# Nanobody edits against a Dyella carboxypeptidase-like regulatory domain

The target is a carboxypeptidase-like regulatory domain-containing protein from an unclassified Dyella.

Target sequence, possibly a single domain: MKSLLLIAAAVLLTTPAMAGESTGYIYGYADPSAQIVVVNEDTSAVIGVVAKPDGTYRADDLAPGHYAITEAGEHHAQRHLSVNAGKGSNVDLAGHKG

Starting nanobody, numbered sequentially along the chain: QVQLVESGGGVVQTGDSLMLSCTVSGHIPSYSWTGWFRQTPRKQREFVAAILASGSMTIYGNSVKGRFTVSRDNAKNMVYLRMNSLKPEDTAVYFCAVVTGEIFHLTRPEEYDYWGQGTQVTVSS

Predicted starting complex, target first:
């Protein structure tokens, strides 16, 4: 990544070194008490989250980047999204054949 | 109370295969993971692989991807690590561990609640 740090322009060219300043989150609805796996596709970090009995889930403190998210179990598709600093991303994982 | 016991370690040659076993005693939640870590004397524990309680998902560290396979036999409460194409760099004490938390970082050793005592693997050049 050539930052081109001429004054302020390099900051606008996606400088990932600033990723720790702010985080985003993913939230939504999954099958009750399901295990959800969140993978940072840029770093390979893996975060696990368990949905509540009412099906709600939230994965906090995610560095900005590209993520894959999956509910464990049969017939669950992997979803892909970008997480942005200071923002939430809603992903509904529920609704699968038994 | 969860107890973990590793077995199967030993001394092997470069290029050999070896299978480690982890016996998991006690109750673990269906959403838990069992992980394998390894440690050399001067380094932090390195994540090797992990498998979900159902067996439906596995995760591998980059240094072992393609060479190691984690699996489990839930009828026997066993988790296995098959290590192929072993290199001297794989020499370490191997630990199995379980994380039961509902929010956790899978590759961070400090997130794991229960640990075995470890089994030594030594790969001769």
């Amino acid at each position: 990544m050539k930052s081109l740090l001429l004054i302020a322009a390099a900051v606008l060219l996606t400088t990932p070194a600033m990723a720790g300043e702010s985080t985003g989150y993913i939230y939504g609805y999954a099958d009750p008490s399901a295990q959800i796996v969140v993978v940072n596709e840029d770093t390979s970090a893996v975060i696990g989250v368990v949905a509540k009995p009412d099906g709600t889930y939230r994965a906090d403190d995610l560095a900005p980047g590209h993520y894959a998210i999956t509910e464990a179990g049969e017939h669950h598709a992997q979803r892909h999204l970008s997480v942005n600093a200071g923002k939430g991303s809603n992903v509904d994982l529920a609704g699968h054949k038994g | 109370q969860v107890q973990l016991v590793e077995s199967g370690g030993g001394v092997v040659q470069t290029g050999d295969s070896l299978m480690l076993s982890c016996t998991v005693s006690g109750h673990i939640p269906s959403y838990s993971w069992t992980g394998w870590f390894r440690q050399t004397p001067r380094k932090q524990r390195e994540f090797v692989a992990a498998i979900l309680a159902s067996g439906s998902m596995t995760i591998y560290g980059n240094s072992v991807k393609g060479r190691f396979t984690v699996s489990r036999d839930n009828a026997k409460n066993m988790v296995y690590l098959r290590m192929n194409s072993l290199k001297p760099e794989d020499t370490a004490v191997y630990f199995c561990a379980v994380v039961t938390g509902e929010i956790f970082h899978l590759t961070r050793p400090e997130e794991y609640d229960y640990w075995g005592q470890g089994t030594q693997v030594t790969v001769s050049s």

All structures and binding outcomes described here are computed predictions rather than measurements.

## Design 1: I103R

The binder's Ile103, in CDR3, only grazes target Gly48. Once I103R is introduced, the predicted interaction persists essentially unaltered. Arg103 reaches far enough to hydrogen-bond to the backbone of target Asp60, but this brings no evident net gain, and the starting design is retained.

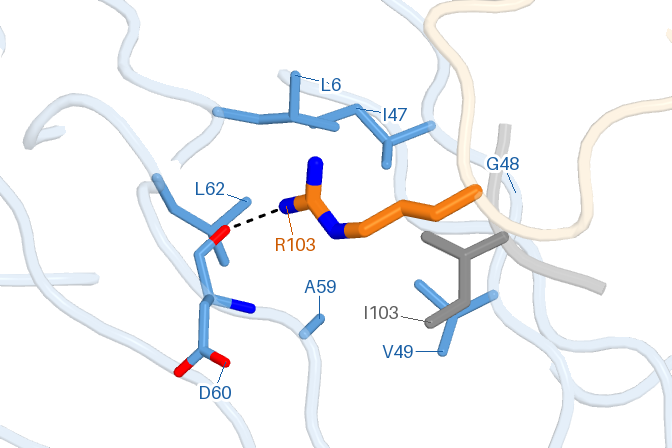
I103R near target Gly48, Val49 and Asp60, with the old side chain in gray, the new one in orange and target residues in blue. Throughout, dashed lines are the polar contacts of just the one model drawn; the discussion ignores those that don't recur across predictions.

## Design 2: W33T+L106R

The binder's Trp33, in CDR1, rests against target Val37. Its Leu106, in CDR3, lies against target Val46 and shares a backbone hydrogen bond with it. Relative to the starting design, W33T+L106R probably binds far worse. No reliable binding mode emerges, and both edits are dropped. Each puts a polar group where a hydrophobic side chain covered a valine, so either could be responsible.

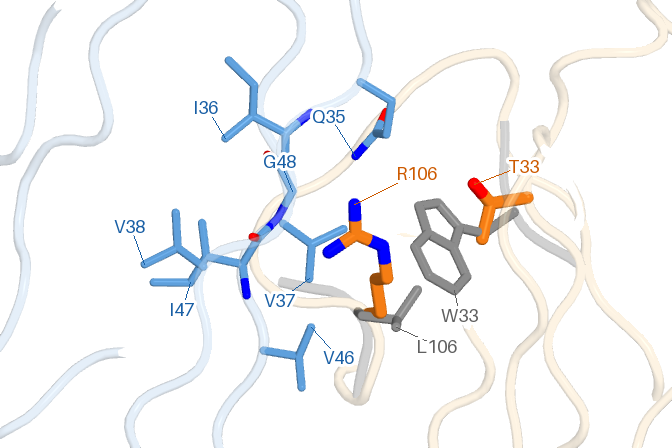
W33T+L106R laid onto the earlier pose, near target Gln35, Val37 and Val46.

## Design 3: S56N+M57R

In the binder's CDR2, Ser56 brushes target Ala72 and Gly73, while Met57 sits against target Val37 and Ala72. If S56N+M57R is made, the binder is expected to bind much worse. The complex cannot be modeled with confidence, and the pair is discarded. A charged arginine plausibly suits this nonpolar patch poorly, although its effect cannot be separated from that of Asn56.

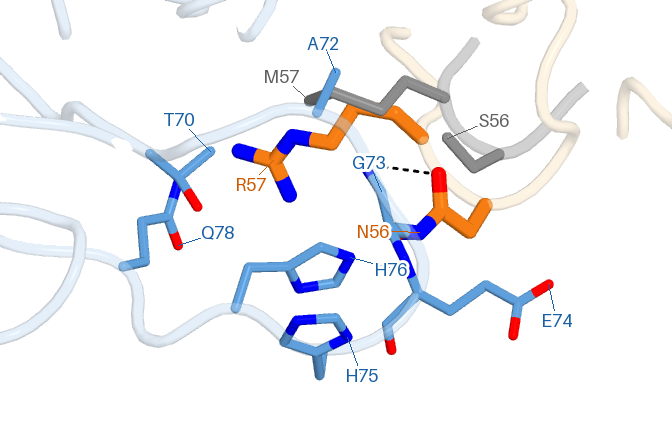
S56N+M57R near target Thr70, Ala72 and Gly73.

## Design 4: W33G

This edit removes the binder's Trp33 side chain, which covers target Val37. Here W33G lowers predicted binding and is not kept. The binder's placement becomes uncertain. Glycine offers no replacement for the broad indole surface and loosens the backbone, which suggests that the ring supports the interface, the loop's shape or both.

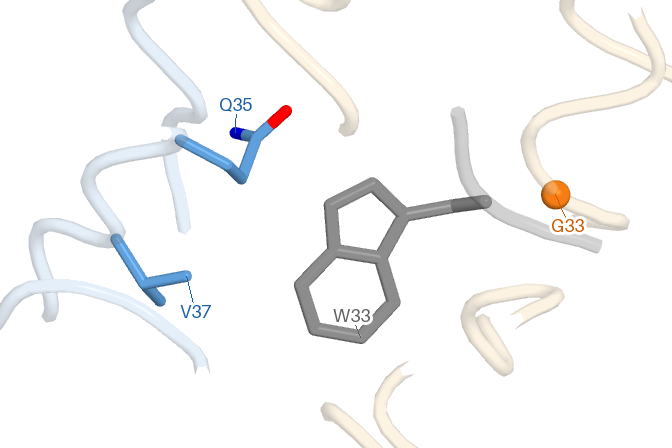
W33G beside target Gln35 and Val37.

## Design 5: M57K+E102Y

The binder's Met57 contacts target Val37 and Ala72. Its Glu102, in CDR3, lies against target Val50, and their backbones are hydrogen-bonded. Modeling suggests that, upon M57K+E102Y, the binder loses much of its affinity. No dependable pose is found, and neither edit is retained. Lysine again brings charge to the nonpolar patch, while the tyrosine may disturb the backbone pairing, but neither explanation is tested separately.

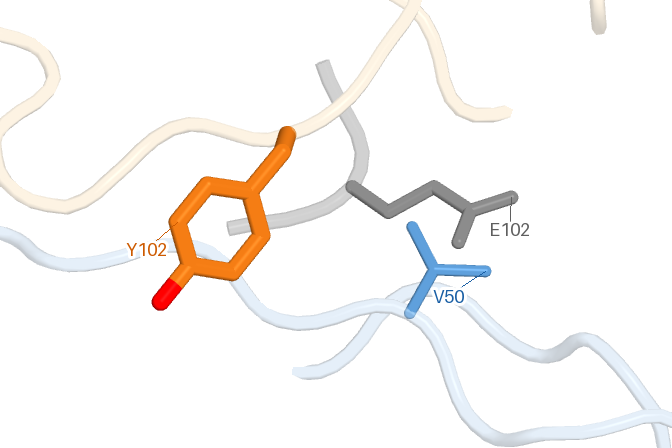
E102Y laid onto the earlier pose, beside target Val50.

## Design 6: F104V

The binder's Phe104, in CDR3, lies over target Gly48 and forms a backbone hydrogen bond with it. When F104V is introduced, the predicted complex is tighter, and this becomes the best design so far.

Val104 preserves the hydrogen bond without the ring's contact, and neighboring Ile103 now settles against target Val49. Valine favors an extended backbone, so it may help CDR3 lie alongside the target strand. The backbone pairing appears to matter more here than covering the glycine.

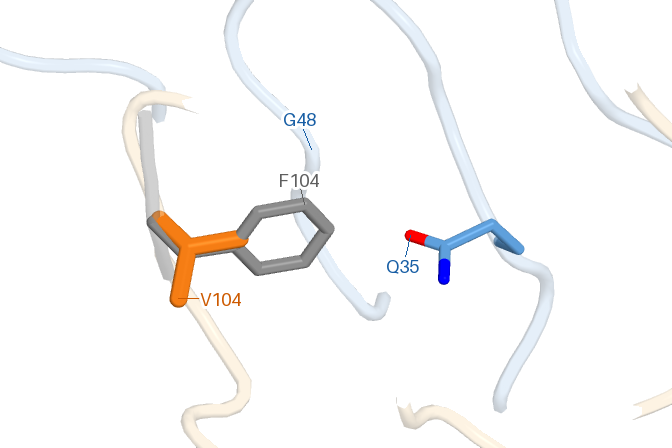
F104V near target Gln35 and Gly48.

## Design 7: L52Y+E102D

The binder's Leu52, in CDR2, touches target Gln35, and its Glu102 pairs with target Val50. Once L52Y+E102D is introduced, the predicted interaction weakens sharply. The model settles on no credible arrangement, and the edits are dropped. Tyrosine may crowd Gln35, or the shorter aspartate, which is less suited to strands, may impair the pairing with Val50.

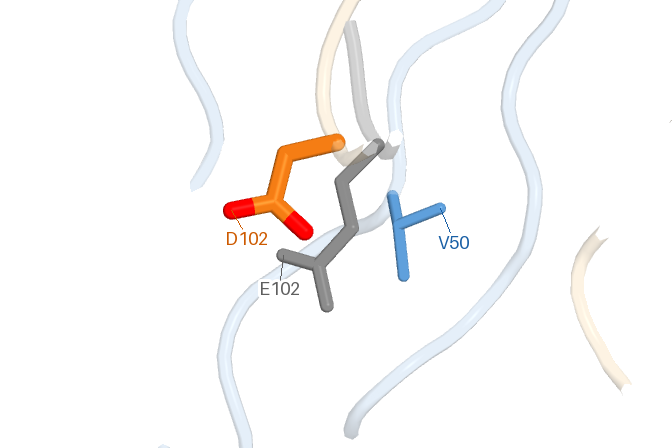
E102D laid onto the earlier pose, beside target Val50.

## Design 8: H105M

The binder's His105, in CDR3, leans against target Ile47. Relative to the best design so far, H105M probably binds about the same. Met105 maintains that contact, and the binder's Thr107 gains a hydrogen bond to the backbone of target Val46. Either side chain seems able to cover the isoleucine, and histidine stays.

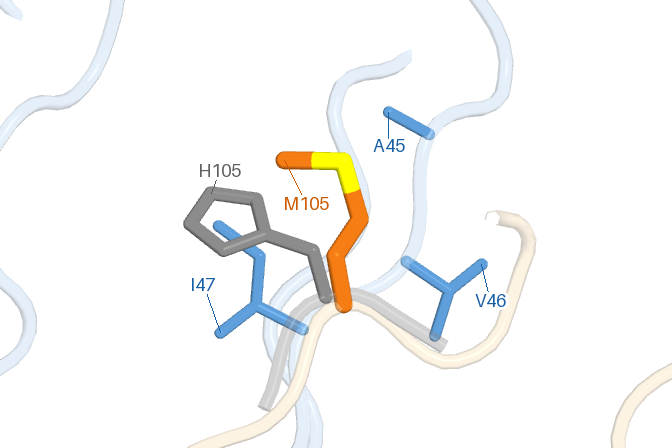
H105M beside target Ala45, Val46 and Ile47.

## Design 9: L106V

The binder's Leu106 meets target Val46 through both its side chain and a backbone hydrogen bond. If L106V is made, the binder is expected to bind about equally well. Val106 preserves both interactions, although the binder's Trp33 loses contact with target Gln35. A smaller aliphatic residue appears sufficient, but with no advantage the edit is not carried forward.

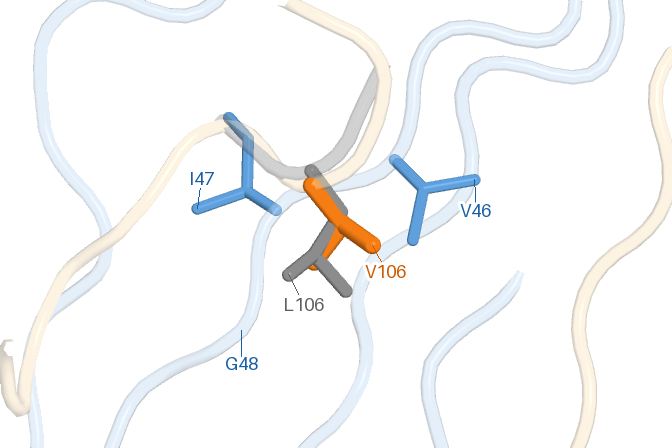
L106V beside target Val46, Ile47 and Gly48.

## Design 10: I103R

I103R is now made alongside Val104, where the binder's Ile103 rests against target Val49. Here I103R raises predicted binding, giving a new best design so far.

Arg103 hydrogen-bonds to the backbone of target Asp60, just as in design 1. The two backgrounds differ only at position 104, so valine may position the loop to benefit from this bond, though the contacts do not show how. An edit that is neutral in one setting can help in another.

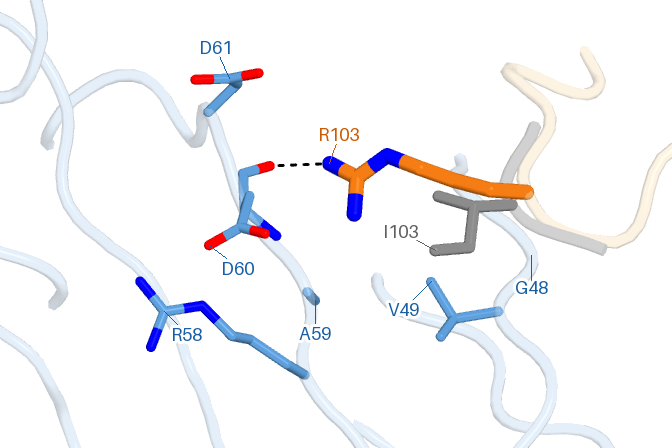
I103R in the Val104 background, near target Val49, Ala59 and Asp60.

## Design 11: L52A+V104T

The binder's Leu52 contacts target Gln35, and its Val104 is backbone-bonded to target Gly48. Modeling suggests that, upon L52A+V104T, the binder loses affinity, and the pair is set aside.

Ala52 scarcely reaches Gln35, while Thr104 keeps the bond to Gly48. The binder's Ser32 gains a backbone hydrogen bond to Gln35, and its Leu106 now touches Gly48. These gains apparently do not offset the lost leucine surface, the added polarity at 104, or both.

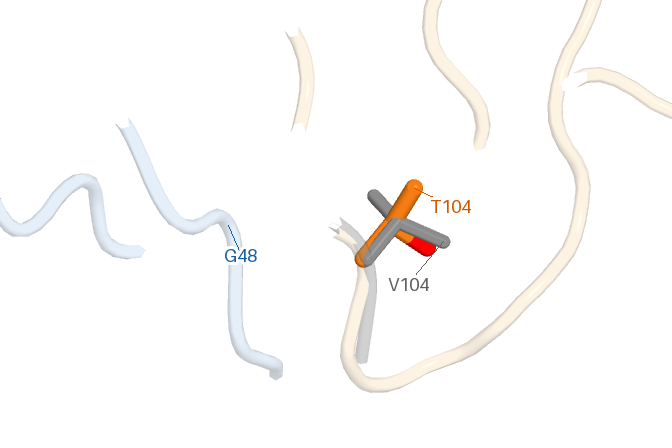
V104T beside target Gly48.

## Design 12: M57Y

The binder's Met57 now spans target Val37, Thr70 and Ala72. When M57Y is introduced, the predicted complex is tighter, and the edit joins Val104 and Arg103 in the best design so far.

Tyr57 touches the same residues, so the contact partners alone do not explain the gain. A flat, rigid ring probably covers these small side chains more fully than flexible methionine, and loses less freedom on binding.

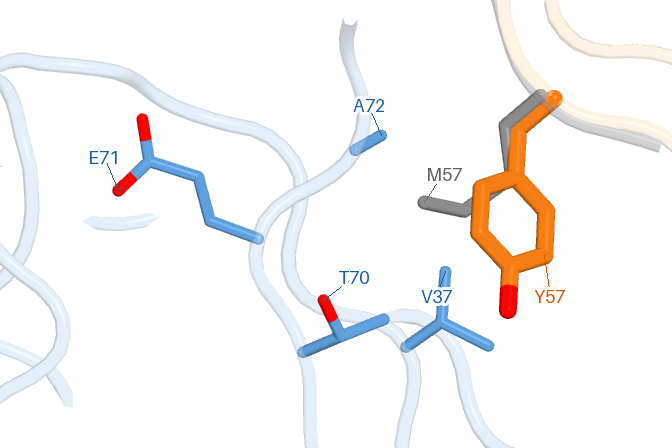
M57Y near target Val37, Thr70 and Ala72.

## Design 13: V104P

The binder's Val104 engages target Gly48 through its backbone. Once V104P is introduced, the predicted interaction weakens greatly, and valine is retained.

Pro104 touches Gly48 and keeps a backbone bond to it, but the binder's Glu102 loses its backbone bond to target Val50. The binder's Arg103 exchanges its bond to the backbone of target Asp60 for a salt bridge with that residue. Proline lacks an amide hydrogen and restricts the chain, so it probably distorts the strand pairing by more than a salt bridge can repay.

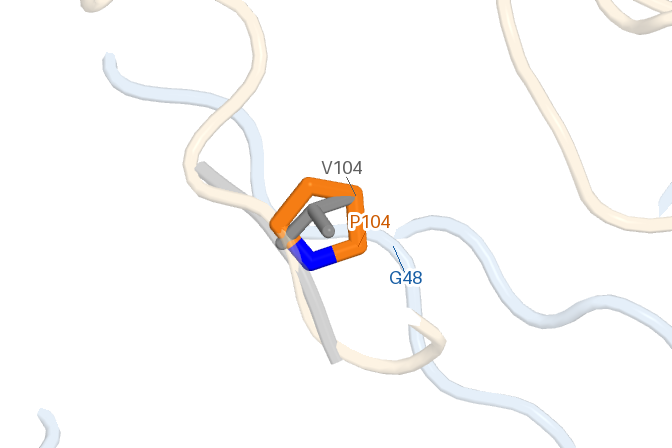
V104P beside target Gly48.

## Design 14: L106K

The binder's Leu106 covers target Val46 and pairs with its backbone. Relative to the best design so far, L106K probably binds far worse. It yields no trustworthy pose and is discarded. Since valine is tolerated here, the likely problem is a long, charged side chain at a hydrophobic contact. Arg106 in design 2 may have carried the same liability.

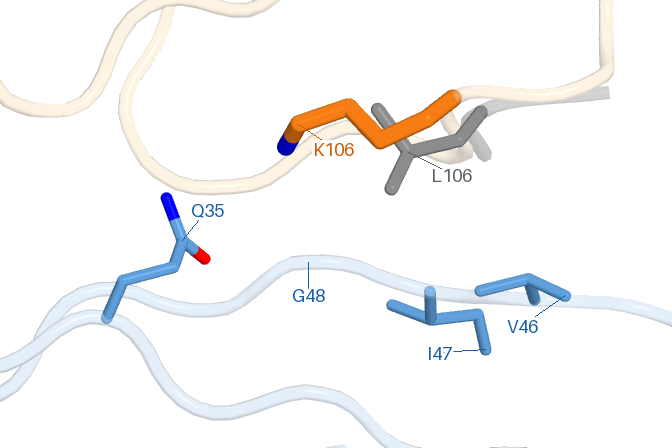
L106K laid onto the earlier pose, near target Val46, Ile47 and Gly48.

## Design 15: V104Y

This edit replaces the binder's Val104, backbone-bonded to target Gly48, with an aromatic residue. If V104Y is made, the binder is expected to bind much worse, so valine stays.

Tyr104 keeps the backbone bond, lies over Gly48 and hydrogen-bonds to target Gln35. However, the binder's Tyr31 loses its backbone hydrogen bond to Gln35. Together with the gain from F104V, this suggests that a large ring fits poorly here, even when it adds contacts.

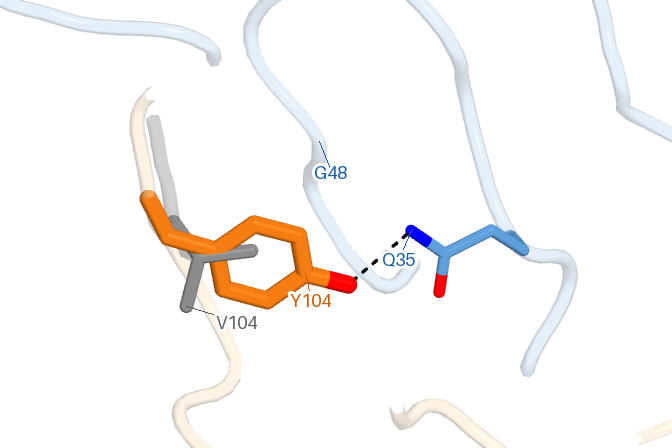
V104Y near target Gln35 and Gly48.

## Design 16: W33F

The binder's Trp33 lies against target Gln35 and Val37. Here W33F lowers predicted binding and is not adopted.

Phe33 still touches Gln35 but no longer covers Val37. The binder's framework residue Asn62 also loses a hydrogen bond to target Ser44, while its Leu106 gains contact with target Gly48. Aromatic character alone seems insufficient, and the larger indole is probably needed to span both residues.

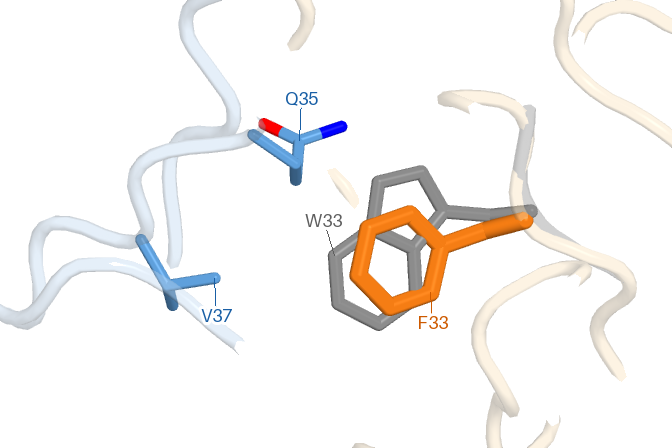
W33F near target Gln35 and Val37, with the old binder laid onto the new pose.

## Design 17: L52Y+R103N

The binder's Leu52 touches target Gln35. Its Arg103 lies along target Ile47 and hydrogen-bonds to the backbone of target Asp60. Modeling suggests that, upon L52Y+R103N, the binder loses a great deal of affinity, and both edits are dropped.

Tyr52 contacts Gln35 and target Ala72, whereas the short Asn103 only skims the target and lacks the Asp60 bond. Elsewhere in the binder, Trp33 gains a hydrogen bond to Gln35, Tyr31 loses its backbone bond to that residue, and Leu106 gains contact with target Gly48. Lost reach at 103 is a plausible cause, but Tyr52, also present in design 7, may contribute.

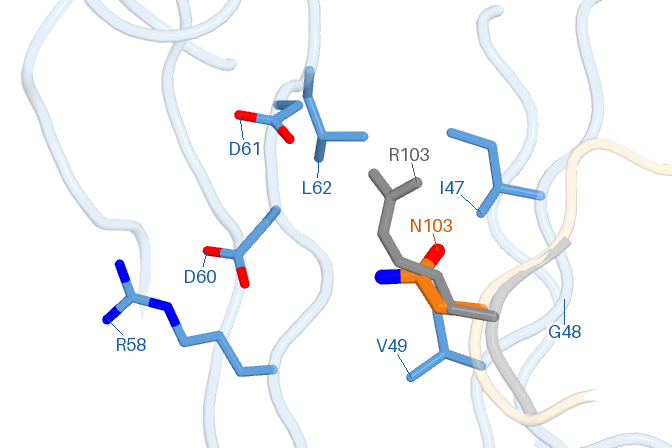
R103N near target Ile47, Val49, Arg58 and Asp60.

## Design 18: Y31A+R103Y

The binder's Tyr31, in CDR1, rests on target Val50 and makes a backbone hydrogen bond to target Gln35. Its Arg103 contacts target Ile47 and the backbone of Asp60. When Y31A+R103Y is introduced, the predicted complex is tighter, and both edits are kept.

Ala31 has only marginal contact with Val50. Tyr103 retains a hydrogen bond to the Asp60 backbone while nestling against target Ile47, Val49 and Ala59. A hydrophobic ring with a polar tip plausibly suits this site, although the gain cannot be assigned to either edit alone.

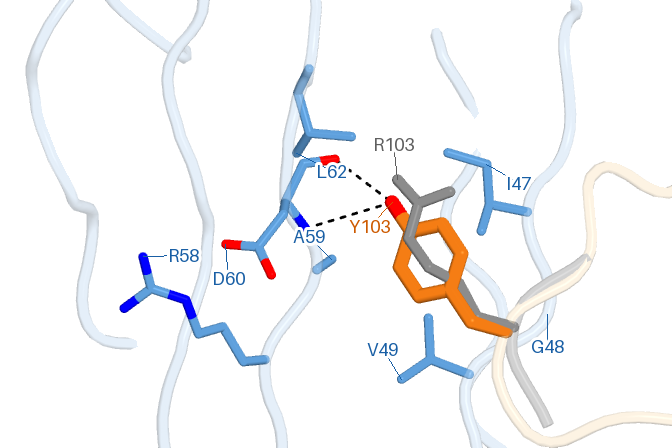
R103Y near target Ile47, Val49, Ala59 and Asp60.

## The final design and what the target favors

Design 18 is the best overall. It differs from the start by Y31A+M57Y+I103Y+F104V, has a confidently modeled interface and is predicted to bind far better.

Final sequence: QVQLVESGGGVVQTGDSLMLSCTVSGHIPSASWTGWFRQTPRKQREFVAAILASGSYTIYGNSVKGRFTVSRDNAKNMVYLRMNSLKPEDTAVYFCAVVTGEYVHLTRPEEYDYWGQGTQVTVSS

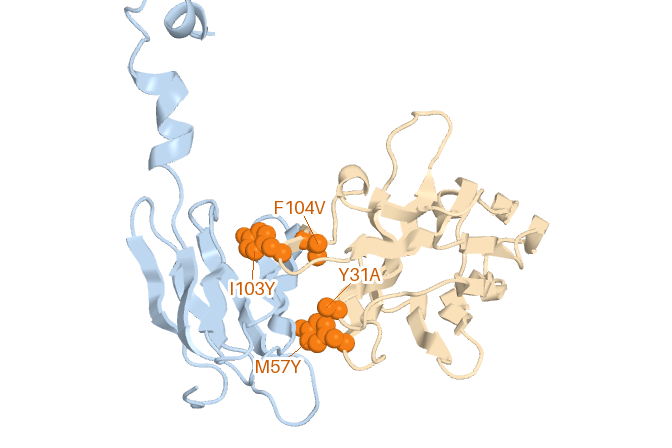
The final complex, with the target in pale blue, the binder in pale orange and side chains that differ from the start as orange spheres.

The predictions favor a CDR3 that pairs with the target strand, with binder residues 102, 104 and 106 backbone-bonded to target Val50, Gly48 and Val46, respectively. Position 104 does best with compact valine, and position 106 with leucine or valine. Position 103 favors a side chain long enough to hydrogen-bond to the backbone of target Asp60, with tyrosine also covering the nearby nonpolar residues. Histidine and methionine serve equally at 105, against target Ile47.

Outside CDR3, the predictions favor broad aromatic surfaces: binder Trp33 over target Gln35 and Val37, and binder Tyr57 over target Val37, Thr70 and Ala72. The binder's Leu52, Ile59 and Asn62 add contacts with target Gln35, Val46 and Ser44, respectively. A large side chain at binder position 31 appears dispensable, at least alongside Tyr103.

The predictions argue against proline or aromatic rings at binder position 104, lysine at 106 and smaller residues at 33. Positive charge at 57 and replacements for Leu52 or Glu102 also fare poorly, though only paired edits test them. Across the interface, preserved backbone pairing and well-fitted nonpolar contacts appear to count for more than an added hydrogen bond or salt bridge.